# Redesigning a minibinder for an OmpA-like domain

A tyrosine sits in a loop just past the end of a strand in our target, an OmpA-like domain-containing protein from Alphaproteobacteria. A 90-residue minibinder lies across this tyrosine and the strand, reaching to the target's C-terminal tail. All structures and binding effects described here are predicted by computer rather than measured at the bench.

Target sequence: MRAALAAEMAVPLDRTFSLRQVRSIREVRELSPVIELSAITFPSGSAAIQPDQSRELAILGTAIKDLIVERPGEVFLIEGYTDAVGAAGYNLALSDRRAETVALALTQYFDVPPANLVTQGYGESLLKVQTLEAEQANRRATVRNITQLLC

Starting binder: HPRKLLLIVQKLKDPGEEPAEILADSLEEVIEFLKSLINPEPGIKLTEEEVEEIIERVKKFVEENENEKGPQQLKYYDEEKGVAFSLILL

Predicted structure:
């Protein structure tokens, strides 16, 4: 986990990068890869981090804190998602809450400053598993290091 | 150096449609991108009214926060039109 996050942070981006070259979420995500193995998953309809996710959260929190100690300006985007069950507006709000809950846990339990974290919900727009049914793999929050996009 | 802007736009009534997302070097580039969503190729389409409302909110947010340190984020959801956007000032 820590090595994967460090590798993500070390990958340089093309300095000629422009607005016209980055128009889809796929292109942005390919330039700022996310490590799905660090995903936090959730029960249906819930943004609460369950006890069985404590290990995944601790791995993320420890790695993020260690990187911020070395590089205090690093910025991490926490992305929330839902499966396809339910109304899209409800799912957008739920996905925002999932991202926010993870950010809060990182701040409260791993001393990650709020200034290093940004949250974004995507609702059911970006399914990991392509199904319209309830699916735990889609009910997730992930972390992306976006620091290299800032320069 | 100028702060970068990450804009994310989603149409909630088209759940299979990918969000429109841009990383911009200026507010002007964000506005140009938003206007392009009126006649996109391909992707999320917005009405002129939707674009104008987003532009107004984005301008106000950037003006209010341009001198703050660290990331700031505006999140907005229009349930009636099924349009959501987020702007992250980085």
């Amino acid at each position: 986990m820590r090595a994967a996050l460090a590798a993500e942070m070390a990958v340089p981006l093309d300095r000629t990068f422009s607005l016209r070259q980055v128009r889809s979420i796929r292109e942005v995500r390919e330039l700022s890869p996310v490590i799905e193995l660090s995903a936090i998953t959730f029960p249906s309809g819930s943004a609460a981090i369950q006890p069985d996710q404590s290990r995944e959260l601790a791995i993320l929190g420890t790695a993020i804190k260690d990187l911020i100690v070395e590089r205090p300006g690093e910025v991490f985007l926490i992305e929330g998602y839902t499966d396809a069950v339910g109304a899209a507006g409800y799912n957008l709000a739920l996905s925002d809450r999932r991202a926010e809950t993870v950010a809060l846990a990182l701040t409260q339990y791993f001393d990650v400053p709020p200034a290093n974290l940004v949250t974004q919900g995507y609702g059911e727009s970006l399914l990991k598993v392509q199904t319209l049914e309830a699916e735990q793999a889609n009910r997730r929050a992930t972390v992306r290091n976006i620091t290299q996009l800032l320069c | 150096h100028p702060r970068k802007l990450l804009l994310i736009v989603q149409k909630l009534k088209d759940p299979g449609e990918e969000p429109a997302e841009i990383l911009a070097d200026s507010l002007e580039e964000v506005i140009e991108f938003l206007k392009s969503l009126i006649n996109p190729e391909p992707g999320i389409k917005l009405t002129e009214e939707e674009v104008e409302e987003i532009i107004e909110r984005v301008k106000k947010f950037v003006e209010e926060n341009e001198n703050e340190k660290g990331p700031q984020q505006l999140k907005y959801y229009d349930e009636e039109k099924g349009v959501a956007f987020s702007l992250i000032l980085l």

Each candidate makes substitutions in the reference, meaning the best binder so far, and is compared with it. The starting binder is the first reference.

## 1. A24G

The binder's A24, in its second strand, has no lasting contact with the target. Removing its methyl group is predicted to be tolerated, with no real gain, so the reference stays. Glycine makes no steady contact either.

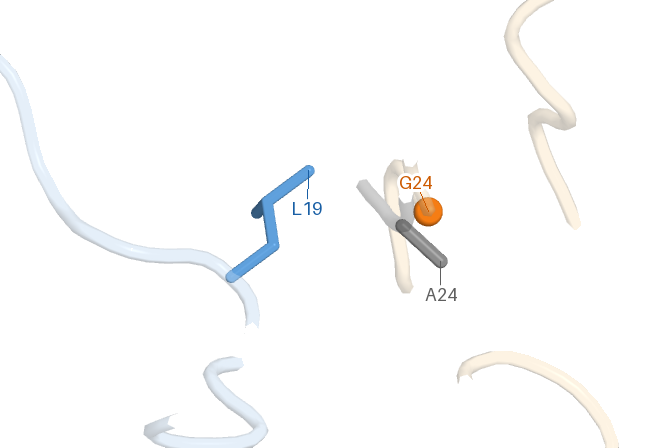
A24G near the target's L19, with the old side chain in gray, the new one in orange and target residues in blue. Each close-up shows one of several predicted models, with close polar atoms joined by dashes; the text follows the consensus of the predictions, so the two can differ.

## 2. Q10R

In the binder's first strand, Q10 hydrogen-bonds to the backbone of the target's G121 and rests against Y122. Arginine is predicted to destabilize the complex severely and is rejected. No reliable binding pose emerges. The site probably needs glutamine's particular reach and amide group, which a longer, charged side chain cannot reproduce.

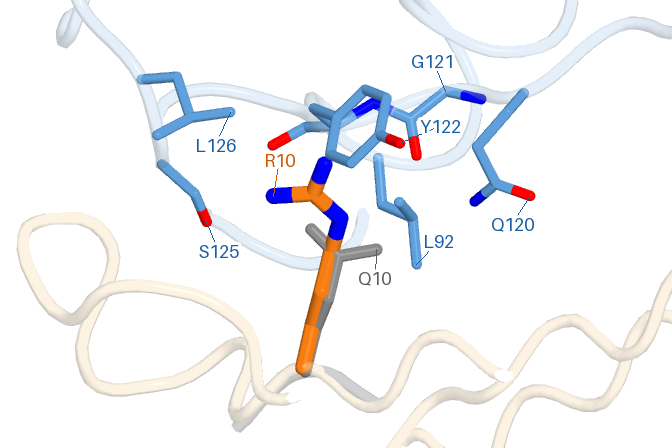
Q10R overlaid on the reference pose, near the target's Q120, G121 and Y122.

## 3. E28D

E28 lies in the binder's first helix and has no steady partner on the target. The candidate ranks about level, and the reference is unchanged. The shorter acid also stays clear of the target, while the binder's I8 loses touch with the target's Y122 at no evident cost.

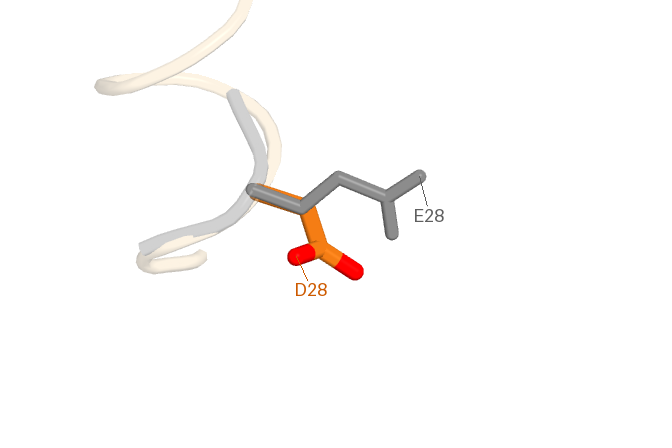
E28D, with no target residue close enough to draw.

## 4. E21I

E21, in the binder's second strand, leans on the target's I25 and hydrogen-bonds to Y122. With isoleucine, the modelled interaction gets stronger, and this candidate becomes the reference.

I21 gives up the hydrogen bond but nestles against the target's S24, I25 and V28. A branched hydrocarbon likely suits this largely nonpolar patch better than a carboxylate, which is costly to take out of water. Isoleucine also favors strands.

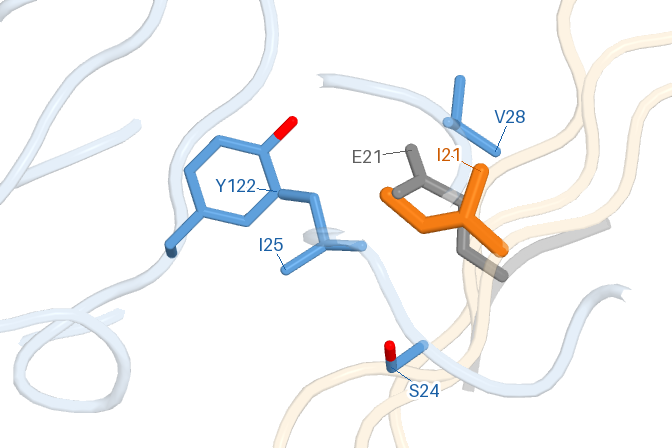
E21I beside the target's S24, I25, V28 and Y122.

## 5. K4R

K4, in a loop near the binder's N-terminus, touches the target's L150. Arginine is predicted to be advantageous and joins I21 in the reference.

R4 hydrogen-bonds to the backbone of the target's L149 and C151 and lies against C151, the last residue. Elsewhere, the binder's L90 picks up the target's L149, while P71 and Y77 lose contacts. Both side chains are positive, so the gain plausibly comes from arginine's broad guanidinium group, which can engage several backbone oxygens at once.

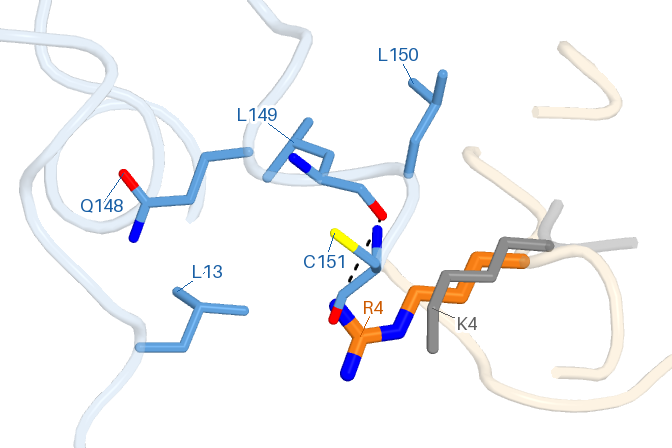
K4R next to the target's Q148, L149, L150 and C151.

## 6. P71R

The binder's loop residue P71 sits against the target's V75 and V118. This candidate ranks far worse and is dropped.

R71 keeps V75, trades V118 for A115 and hydrogen-bonds to the A115 backbone. However, the whole pose shifts: the binder's R4 loses its bond to the target's L149, and L12 leaves the target's L92. A long, charged side chain seems a poor fit for this compact nonpolar spot, and new hydrogen bonds do not compensate.

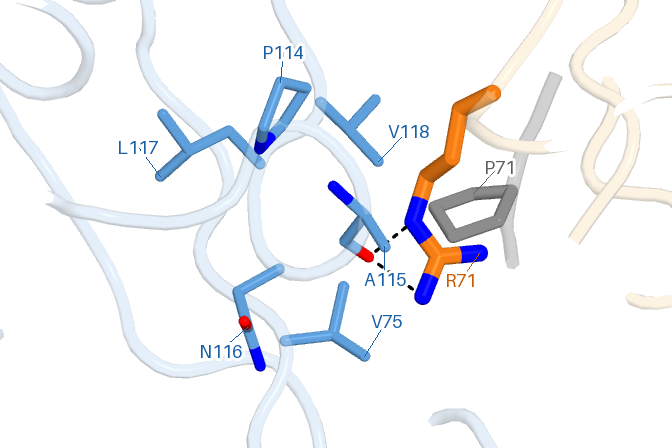
P71R near the target's V75, A115 and V118.

## 7. I21E/L23I

Both positions are in the binder's second strand, where I21 contacts the target's S24, I25 and V28, and L23 contacts L149. The result is a poorer predicted binder, so neither substitution is kept.

E21 touches only I25, whereas I23 still reaches L149. The binder's L90 also loses L149. Given candidate 4, the return to glutamate is the likelier cause, although the effect of L23I cannot be separated out.

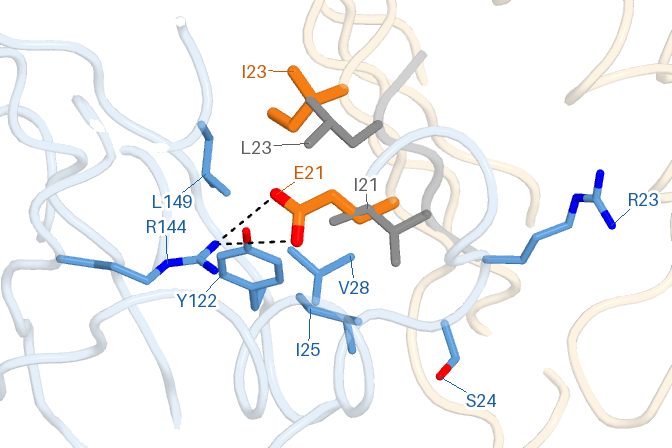
I21E/L23I with the target's S24, I25, V28 and L149.

## 8. L90Y

The binder's final residue, L90, lies against the target's L149 and L150. Tyrosine is predicted to be highly damaging, and leucine stays.

Y90 keeps L150 but swaps L149 for V75. Farther off, the binder's Q10 and Q73 lose their hydrogen bonds to the target's G121 and Q120, respectively. The larger, rigid ring may fit badly among these aliphatic side chains and disturb the rest of the interface.

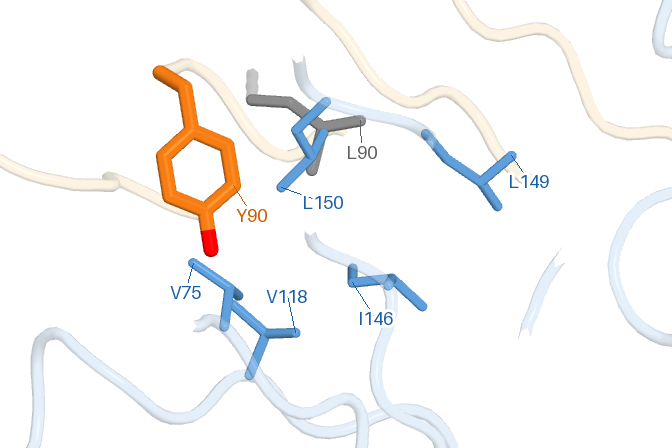
L90Y among the target's V75, I146, L149 and L150.

## 9. E18Y/Q73W

The binder's loop residue E18 forms a salt bridge with the target's R26. Q73, in the third strand, hydrogen-bonds to the target's Q120 and the T119 backbone. Together, the substitutions are predicted to destabilize the complex greatly, and both are discarded.

The candidate has no dependable pose. Tyrosine removes a charge and tryptophan puts a bulky ring into a polar network, so either could be responsible.

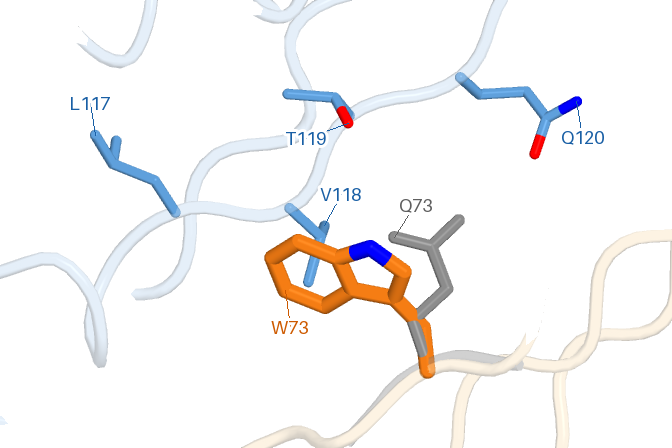
Q73W overlaid on the reference pose, beside the target's V118, T119 and Q120.

## 10. I22Y

I22, in the binder's second strand, touches the target's L19. The modelled interaction is essentially unchanged, and so the reference stands. Y22 meets the target's V22 instead, perhaps exchanging one nonpolar contact for a comparable one. The binder's K75 also loses its hydrogen bonds to the target's T119, without an apparent net penalty.

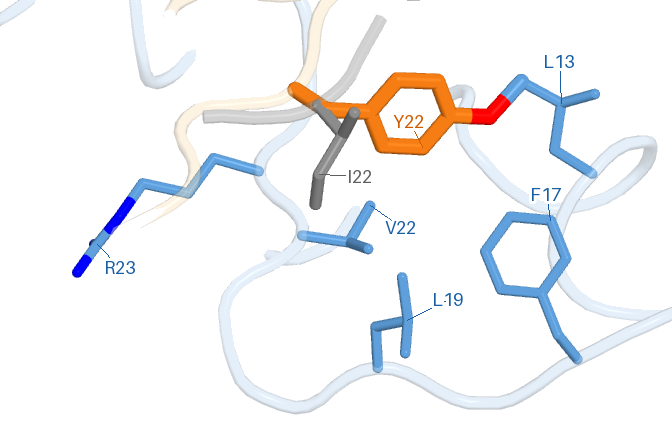
I22Y near the target's F17, L19 and V22.

## 11. L12D/K75F

The binder's loop residue L12 rests on the target's A88 and L92. K75, in the third strand, forms salt bridges with the target's D96 and E100 and hydrogen-bonds to T119. This pair ranks far worse and is not carried forward.

No trustworthy pose is found. Aspartate brings charge to a nonpolar patch, while phenylalanine leaves the target's acids without their partner. Both look unfavorable, but their shares of the loss are unknown.

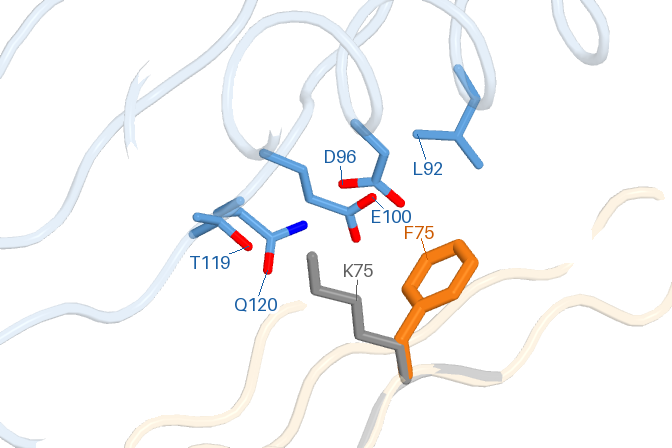
K75F overlaid on the reference pose, facing the target's D96, E100 and T119.

## 12. E29A/L37M

Both residues belong to the binder's first helix. E29 only grazes the target's L19, and L37 has no lasting target contact. The pair is predicted to stabilize the complex, making this the reference, with R4 and I21 retained.

A29 brushes the target's Q21 and V22, M37 makes no steady contact, and the binder's I22 now rests on the target's V22. These small changes do not clearly explain the gain, and neither substitution can be credited alone.

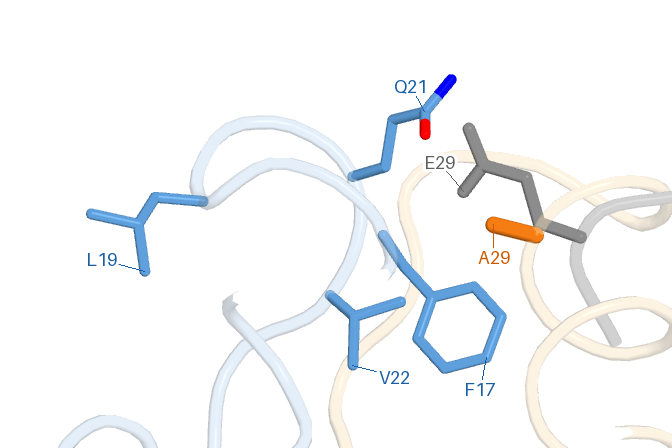
E29A near the target's F17, L19, Q21 and V22.

## 13. L90Y

This substitution returns in the updated reference, where the binder's L90 still contacts the target's L149 and L150. The modelled interaction gets much weaker, and the candidate is set aside.

Y90 again touches V75 and L150 and lets go of L149, while the binder's P71 loses V75. Seeing the same exchange in both backgrounds supports the idea that tyrosine fits this corner poorly.

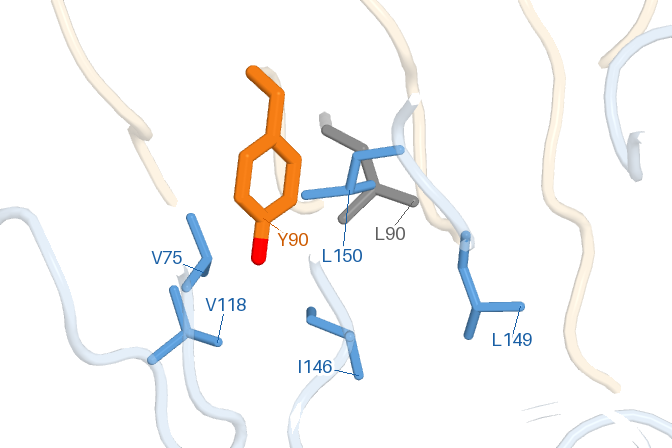
L90Y with the target's V75, V118, L149 and L150.

## 14. P42D

P42 lies in a binder loop with no consistent target contact. Aspartate is predicted to be tolerated but brings no advantage, so proline remains. D42 finds no steady partner either, which probably explains why the added charge matters so little.

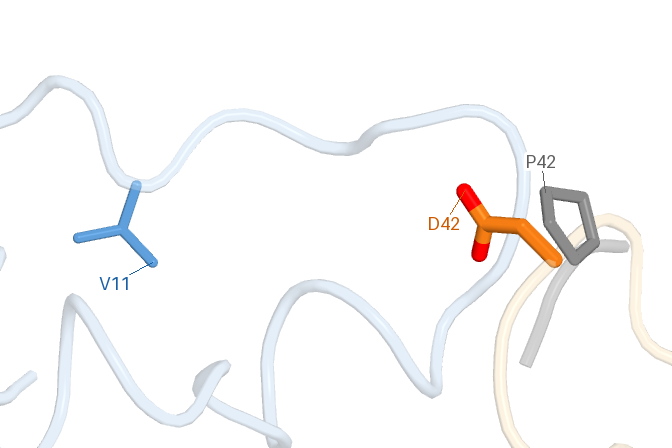
P42D near the target's V11.

## 15. Q10V

The binder's Q10 still bonds to the target's G121 backbone and leans on Y122. Valine makes a much poorer predicted binder and is not adopted. As with arginine, no reliable pose appears. Valine suits strands but has no side-chain hydrogen-bonding group, so the two results suggest that both length and polar chemistry matter here.

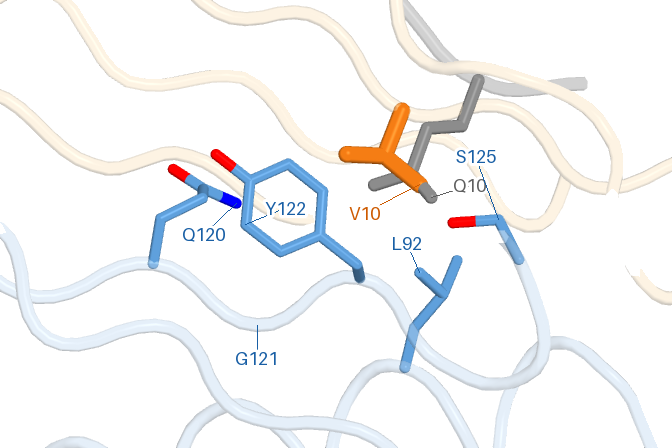
Q10V near the target's Q120, G121 and Y122.

## 16. P71V

The binder's P71 contacts the target's V75 and V118 in the reference. Valine ranks about the same, leaving the reference in place. V71 preserves both contacts, which suggests that arginine's trouble at this position came from its size or charge more than from the loss of proline.

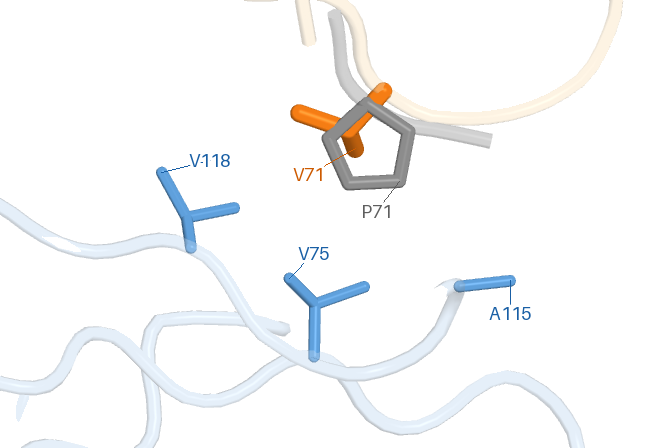
P71V beside the target's V75, A115 and V118.

## What this target wants

The best design is candidate 12, carrying K4R/E21I/E29A/L37M. It ranks far better than the start, and its interface is predicted with confidence.

Final binder: HPRRLLLIVQKLKDPGEEPAIILADSLEAVIEFLKSMINPEPGIKLTEEEVEEIIERVKKFVEENENEKGPQQLKYYDEEKGVAFSLILL

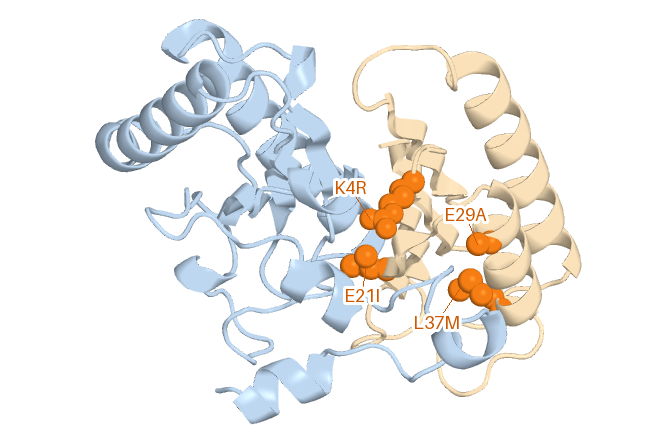
The final complex, with the target in pale blue, the binder in pale orange and the side chains that differ from the start as orange spheres.

The predictions favor polar side chains along the target's T119–G121 strand. Glutamine at binder position 10, bonded to the G121 backbone, has the clearest support. The binder's Q73 and S86 bond to the target's Q120, and K75 pairs with the target's D96 and E100, although none of these was changed alone.

Around that center, the predictions favor modestly sized nonpolar residues: isoleucine at binder position 21 against the target's I25, proline or valine at 71 against V75 and V118, and leucine at 90 against L149 and L150. The binder's L12 covers the target's A88 and L92. Arginine is preferred to lysine at position 4, where it holds the backbone of the target's tail despite lying near the target's positively charged R23. In the final model, the binder's I21, L23 and D25 also pair backbone to backbone with the target's I25, R23 and Q21.

The predictions argue against arginine or valine at binder position 10, glutamate at 21, arginine at 71 and tyrosine at 90, along with the pairs E18Y/Q73W and L12D/K75F. Positions 22, 24, 28 and 42 accept the substitutions tried, with no predicted gain.